Designing a minibinder against an Actinomycetes DUF1876 domain-containing protein

Target sequence: MTHTTEWKTRVVVFEEGDITKAQASVDTTTATFTGYGMARRNPRDPQVHEIGDELAAGRALADLSRKLINEAAQEVDENEERDPRDSEPSRLWL

Starting binder: SREEFEEQFRFFFGDYQDSPEGRGDPDFAELKRRMERLYDEFEEEALREAGGDEREARELMVDRMGELLRRQFRMFREFLERKAQ

Computed backbone of the complex, before any changes:
Amino acid sequence: MTHTTEWKTRVVVFEEGDITKAQASVDTTTATFTGYGMARRNPRDPQVHEIGDELAAGRALADLSRKLINEAAQEVDENEERDPRDSEPSRLWL
Amino acid sequence: SREEFEEQFRFFFGDYQDSPEGRGDPDFAELKRRMERLYDEFEEEALREAGGDEREARELMVDRMGELLRRQFRMFREFLERKAQ
Repeated sequence: MTHTTEWKTRVVVFEEGDITKAQASVDTTTATFTGYGMARRNPRDPQVHEIGDELAAGRALADLSRKLINEAAQEVDENEERDPRDSEPSRLWL
Repeated sequence: SREEFEEQFRFFFGDYQDSPEGRGDPDFAELKRRMERLYDEFEEEALREAGGDEREARELMVDRMGELLRRQFRMFREFLERKAQ
């Protein structure tokens, strides 16, 4: 049987001068995780708003992804401590 | 939560807080407290609308974070305008 779960996420992007900042959030049913990213336009480059937005948002999503992976790794380690019989699952997550 | 607000606040407003203009300014400290109250109000409203369901309340906060930040930035811009007069 296939089970699906949907997680709600939102990315908010703010531009101020040459700096773009972004916040990415996700609710995983048990917790909310938040990642942050920014981009600064190099004064020597042409100003392109979409590139700064994409870079800041991408960095925020990368930061969020790292936090989710770190949380999952910690939960696997904790389960192995509490129930050594089921220590095999940690190798199933790549 | 206070920890979540502090992380967000440092990211968006920490540069000003650490600047010569913002460091130690009681008016800016009051602005931070007002932003935190607004953050708490959003959390309280989300929990109320979710009927006490914490998972649904967290989803509502995610939905509303853009509005919350826009309001906090508006408060910040108004603060800067008053300081500039």

Every structure and every effect on binding described here came from computation, not from experiment.

Round 1. D63Y replaced an aspartate in binder helix 3 that formed salt bridges with target Lys8 and Arg10. Computed binding stayed about level, and the starting sequence remained the working design. The tyrosine lost both bridges but lay against Arg10 and kept a backbone hydrogen bond to it, suggesting that the negative charge was dispensable.

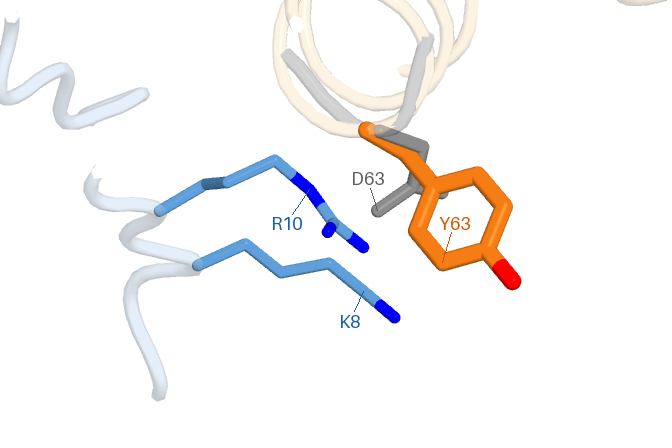
D63Y beside target Lys8 and Arg10, with the old side chain in gray, the new one in orange and target residues in blue. The close-ups each come from a single predicted structure, whose polar contacts are dashed; only those that persist from model to model count as bonds in the text.

Round 2. F73H changed a helix 3 phenylalanine that touched target Phe14 and Glu16. Computed binding went up, and the change entered the working design. The histidine kept the Phe14 contact, while binder Gln8 gained a hydrogen bond to target Gln23. A smaller, polar ring may suit a site bordered by both an aromatic and an acidic residue.

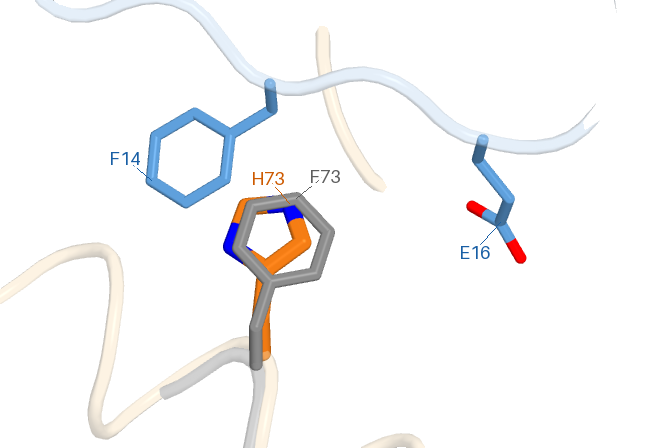
F73H beside target Phe14 and Glu16.

Round 3. F12W/E59S changed binder Phe12, which rested on target Phe14, Lys21 and Gln23 from helix 1, and Glu59 in helix 3, which touched target Lys8 and the like-charged Asp27. The pair gave a predicted gain and was kept. Trp12 added contact with target Ala22 and a hydrogen bond to Gln23, while Ser59 hydrogen-bonded to Lys8. Tryptophan's larger ring and NH donor offered one explanation and reduced repulsion another, but neither change was tested alone.

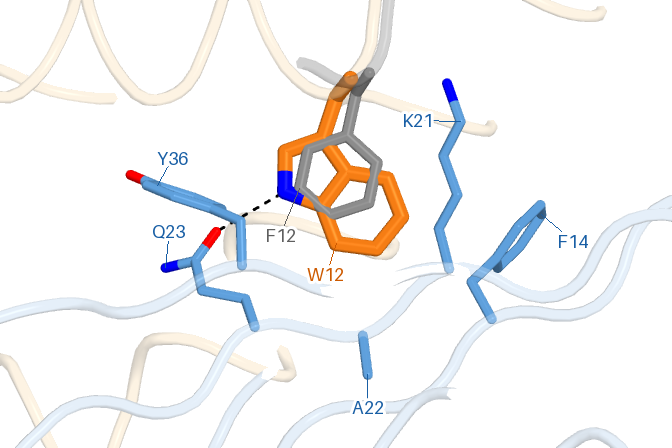
F12W among target Phe14, Lys21, Ala22, Gln23 and Tyr36.

Round 4. D63E lengthened the binder acid paired with target Lys8 and Arg10. It was predicted to be harmless, but was not adopted. The glutamate retained only the backbone hydrogen bond to Arg10, again implying that the salt bridges contributed little.

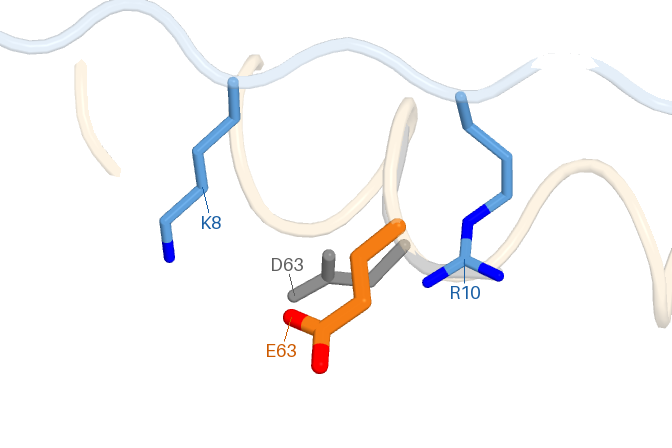
D63E beside target Lys8 and Arg10.

Round 5. Q8M/Q17E/R71Q/H73F altered binder Gln8, which touched target Gln23, His73, which touched target Phe14, and two residues without lasting target contacts. Computed binding went down, and the set was dropped. Met8 only grazed target Gln23 and Tyr36, Phe73 still met Phe14, and the other two stayed unengaged. Undoing round 2 was a likely cause, perhaps with looser contact at position 8.

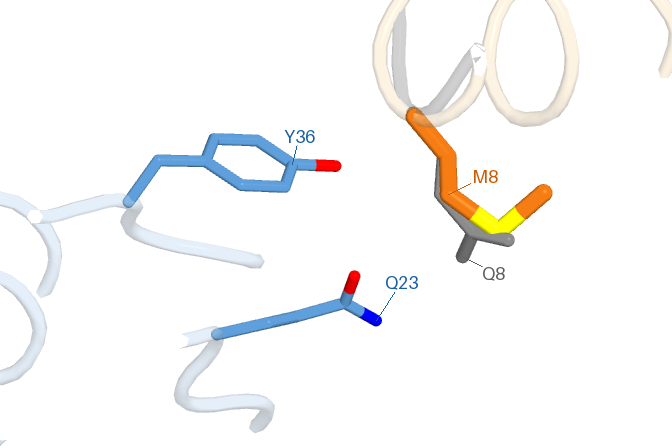
Q8M near target Gln23 and Tyr36.

Round 6. S59E/D63E replaced the binder serine bonded to target Lys8 and the aspartate bridging Lys8 and Arg10. Predicted binding hardly moved, so the working design stood. Glu59 returned beside target Asp27, while Glu63 kept the Lys8 bridge and the backbone bond to Arg10. The like charges apparently cost little, which pointed toward Trp12 as the source of the gain in round 3.

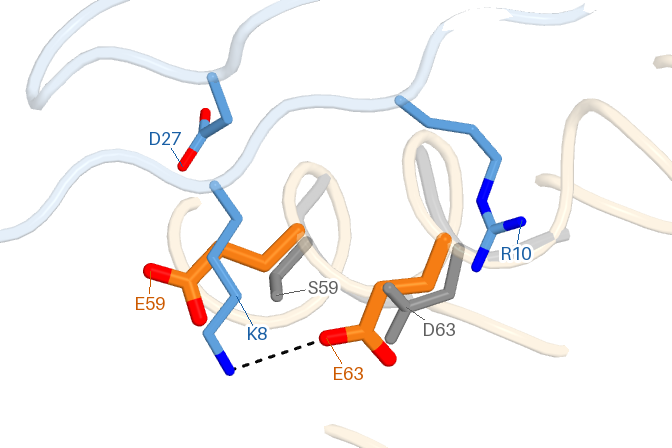
S59E/D63E with target Lys8, Arg10 and Asp27.

Round 7. R55S/S59Q/V62Y/D63Y remodelled binder helix 3. Arg55 had hydrogen-bonded to the backbone of target Thr29, and Ser59 to target Lys8. Val62 had sat against target Lys8 and Ser25, and Asp63 had bridged Lys8 and Arg10. A large predicted loss followed, and nothing was kept. Gln59 still bonded to Lys8, but Ser55 scarcely reached the target, and both tyrosines lacked their predecessors' backbone hydrogen bonds to Arg10. Since D63Y alone had been tolerated, crowding at 62 or the loss of Arg55 seemed likelier causes.

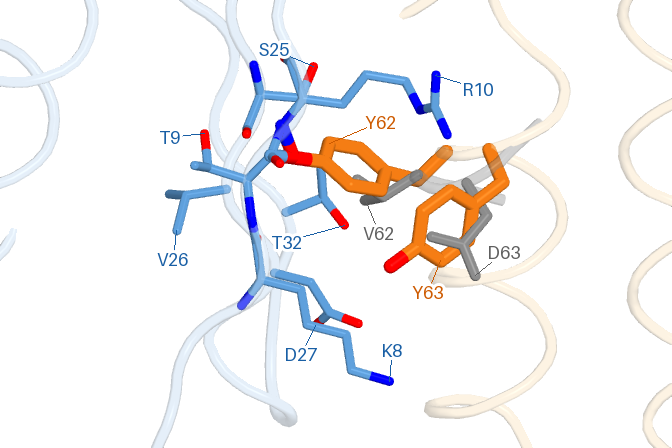
V62Y/D63Y near target Lys8, Arg10, Ser25 and Asp27.

Round 8. E4Q/D63E neutralized a helix 1 glutamate that brushed target Thr32 and lengthened the aspartate facing target Lys8 and Arg10. Computed binding held steady, and neither change was retained. Gln4 remained marginal, and Glu63 kept the Lys8 bridge and the backbone bond to Arg10. Position 4 was probably too peripheral for its charge to matter.

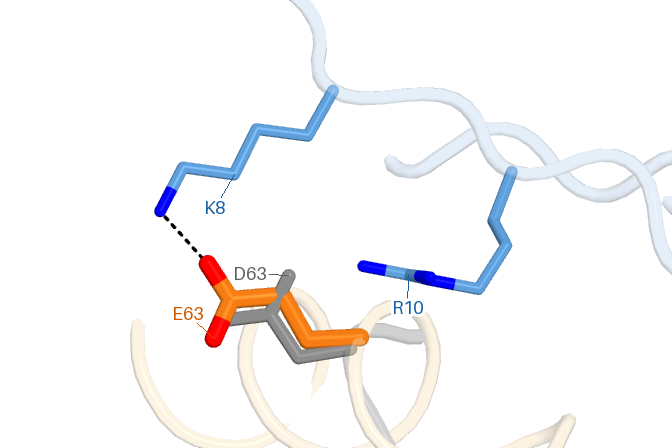
D63E with target Lys8 and Arg10.

Round 9. W12F/S59R replaced the binder tryptophan spanning target Phe14, Lys21, Ala22 and Gln23, and the serine bonded to target Lys8. The pair was predicted to be harmful and was discarded. Phe12 made a backbone hydrogen bond to Lys21 but lost the Ala22 contact and the Gln23 bond, while Arg59 brought positive charge close to Lys8. The smaller ring, the repulsion or both could have been responsible.

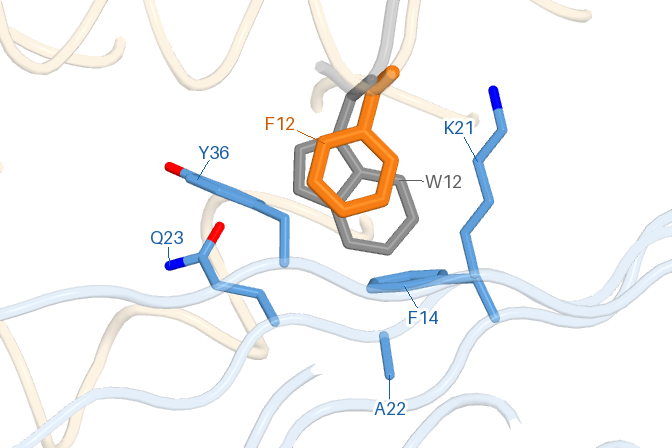
W12F among target Phe14, Lys21, Ala22, Gln23 and Tyr36.

Round 10. S59Y/G66L enlarged two helix 3 residues, the serine bonded to target Lys8 and a glycine just within reach of target Arg10 and Val12. Computed binding went down sharply, leaving the working design unchanged. Tyr59 lay against target Lys8 and Asp27, with a backbone bond to the latter, and Leu66 met Val12. However, binder Trp12 lost its packing against target Gln23, as did Val62 against Lys8. The added bulk may have pushed the binder out of its seat.

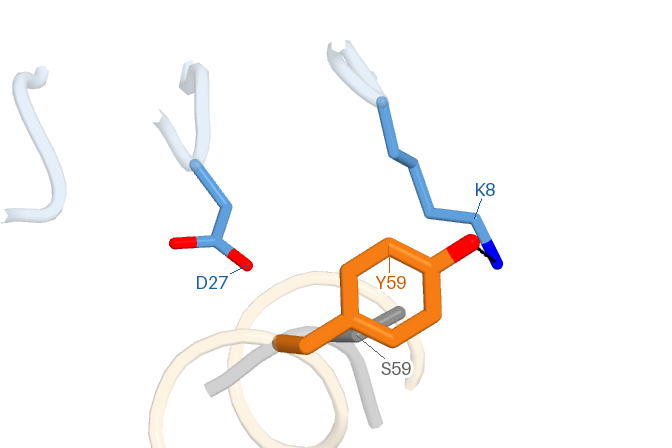
S59Y beside target Lys8 and Asp27.

Round 11. H73F alone reverted the binder histidine resting on target Phe14. The result was a predicted loss, so His73 stayed. Phenylalanine touched Phe14 too, and the contacts did not explain the difference. The agreement with round 2 nevertheless supported a preference for histidine.

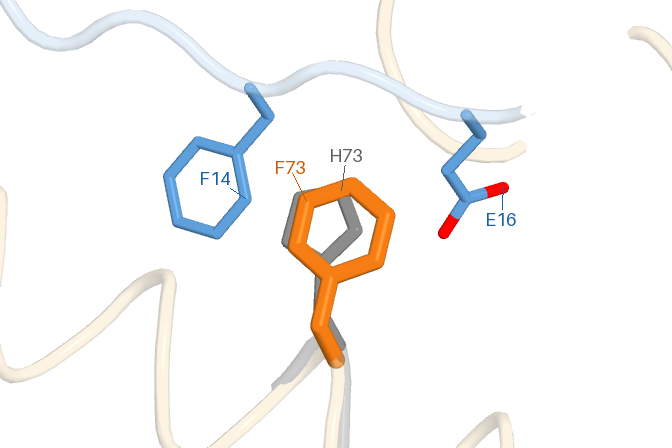
H73F beside target Phe14 and Glu16.

Round 12. Q8M/Q17R/S59E/H73F changed binder Gln8, Ser59 and His73, which contacted target Gln23, Lys8 and Phe14 respectively, along with the unengaged Gln17. The predicted loss was large, and the set was rejected. Met8 made only glancing contact, Arg17 found no steady partner, Glu59 approached target Asp27, and Phe73 stayed on Phe14. H73F probably explained part of the drop, but the remainder could not be assigned.

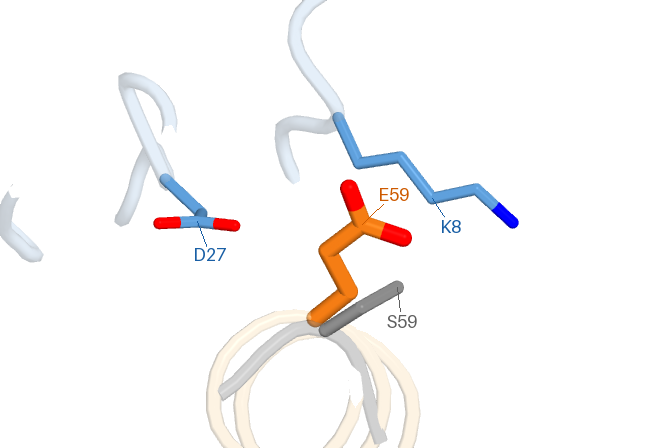
S59E beside target Lys8 and Asp27.

Round 13. Q17E/S59E/M65V/Q72M changed binder Ser59, bonded to target Lys8, and Met65, which skimmed target Val12 and Gln23 from helix 3, plus two glutamines with no stable target contact. Computed binding went up, and all four changes joined the working design. Val65 settled against target Arg10, Glu59 lay beside target Asp27, and Glu17 and Met72 remained unengaged. Binder Gln8 also gained contact with target Tyr36, and Val62 with Asp27. The compact valine may have improved the fit, though its contribution was not isolated.

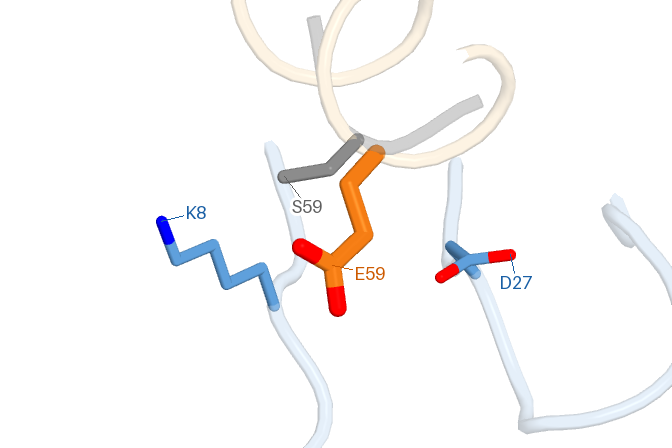
S59E with target Lys8 and Asp27.

Round 14. D63E revisited the binder aspartate, which now had a salt bridge to target Lys8 and a backbone hydrogen bond to target Arg10. The change was predicted to be harmless, and Asp63 stayed. Glutamate reproduced both interactions, so side-chain length seemed unimportant here.

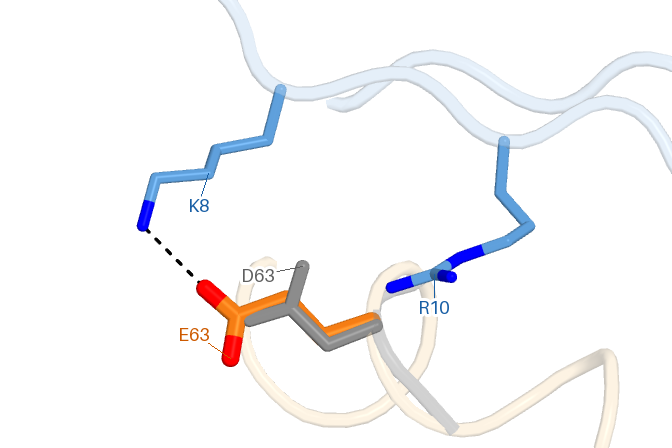
D63E near target Lys8 and Arg10.

Round 15. Q8M/W12F replaced the two helix 1 residues that hydrogen-bonded to target Gln23. Computed binding went down steeply, and the pair was dropped. Met8 hardly reached target Gln23 or Tyr36. Phe12 gained Tyr36 contact and a backbone bond to target Lys21, but lost target Ala22. Removing both hydrogen bonds to Gln23 plausibly mattered, although binder Phe11 and Val62 lost contacts too.

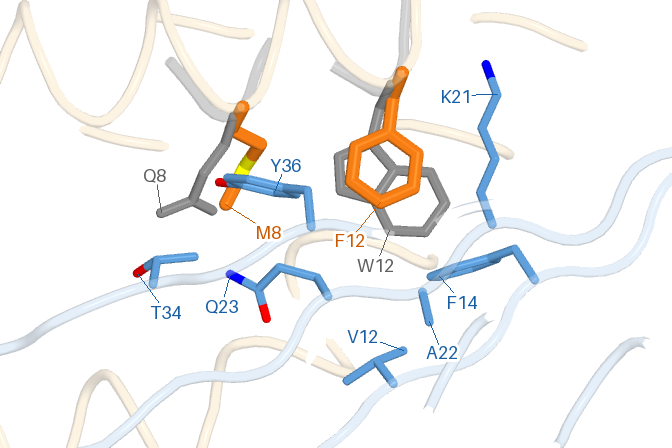
Q8M/W12F near target Phe14, Lys21, Ala22, Gln23 and Tyr36.

Round 16. F11E replaced a helix 1 phenylalanine that covered target Lys21, Ala22, Tyr36 and Gly37 and made a backbone hydrogen bond to Lys21. This single change was predicted to be very harmful, so Phe11 was kept. The glutamate touched only Tyr36, and binder Gln8 lost its Tyr36 contact and its bond to target Gln23. This patch probably needed a broad nonpolar ring, whereas a carboxylate is costly to shield from water.

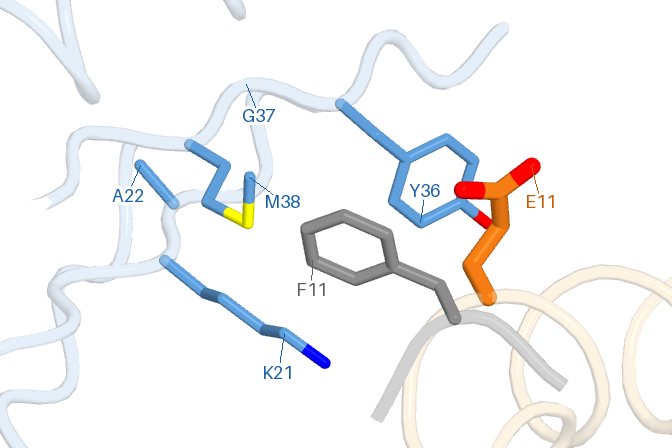
F11E among target Lys21, Ala22, Tyr36, Gly37 and Met38.

Round 17. E4S/E7V/V62E/H73I changed both contacting helices. Binder Glu4 had brushed target Thr32, and Glu7 had touched target Tyr36 and formed a salt bridge with Lys67. Val62 had nestled against target Thr9, Ser25 and Asp27, and His73 against target Phe14. A large predicted loss ruled the set out. Ser4 had no steady contact, Val7 kept Tyr36 without the bridge, and Ile73 still met Phe14. Glu62 traded valine's packing for a hydrogen bond to Ser25. The missing bridge, the new charge near Asp27 and the loss of histidine could each have contributed.

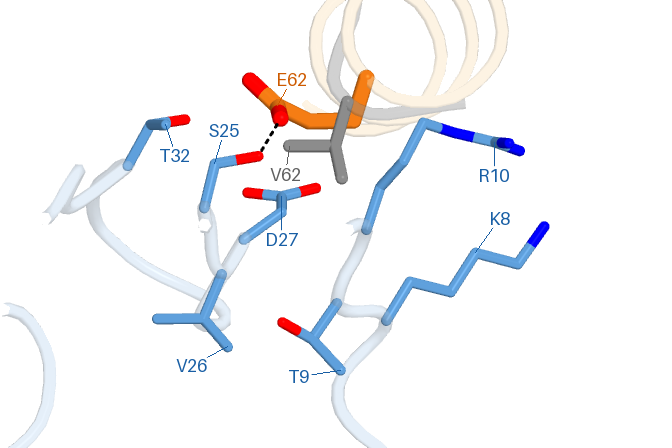
V62E near target Thr9, Arg10, Ser25 and Asp27.

The best design was the one from round 13. It carried F12W/Q17E/M65V/Q72M/F73H, with position 59 back at glutamate, and showed a large predicted gain over the start, with a confidently modelled interface.

Final binder: SREEFEEQFRFWFGDYEDSPEGRGDPDFAELKRRMERLYDEFEEEALREAGGDEREARELMVDRVGELLRRMHRMFREFLERKAQ

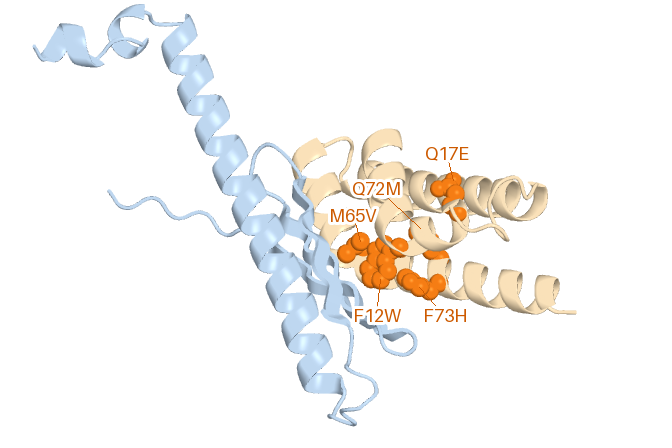
The final complex, with the target in pale blue, the binder in pale orange and side chains that differ from the start as orange spheres.

The predictions favored two binder helices laid across the target's strands. On helix 1, they favored phenylalanine at 11 against target Lys21 and Tyr36, with tryptophan at 12 and glutamine at 8 both packing and hydrogen-bonding at target Gln23. Binder Glu7 supplied a salt bridge to target Lys67. On helix 3, they favored histidine over phenylalanine at 73 beside target Phe14, and compact valines at 62 and 65. Binder Arg55 and Arg58 met the target loop around Thr29, and Leu69 covered target Val12. Of these preferences, only those at 11 and 73 rested on single changes, and positions 58 and 69 were never varied.

Binder position 63 accepted aspartate, glutamate or tyrosine, and 59 accepted serine or glutamate. The predictions argued against an acid at 11 and, from combined changes only, against losing the hydrogen bonds to target Gln23, placing bulk or charge at 62, or putting bulky residues at both 59 and 66.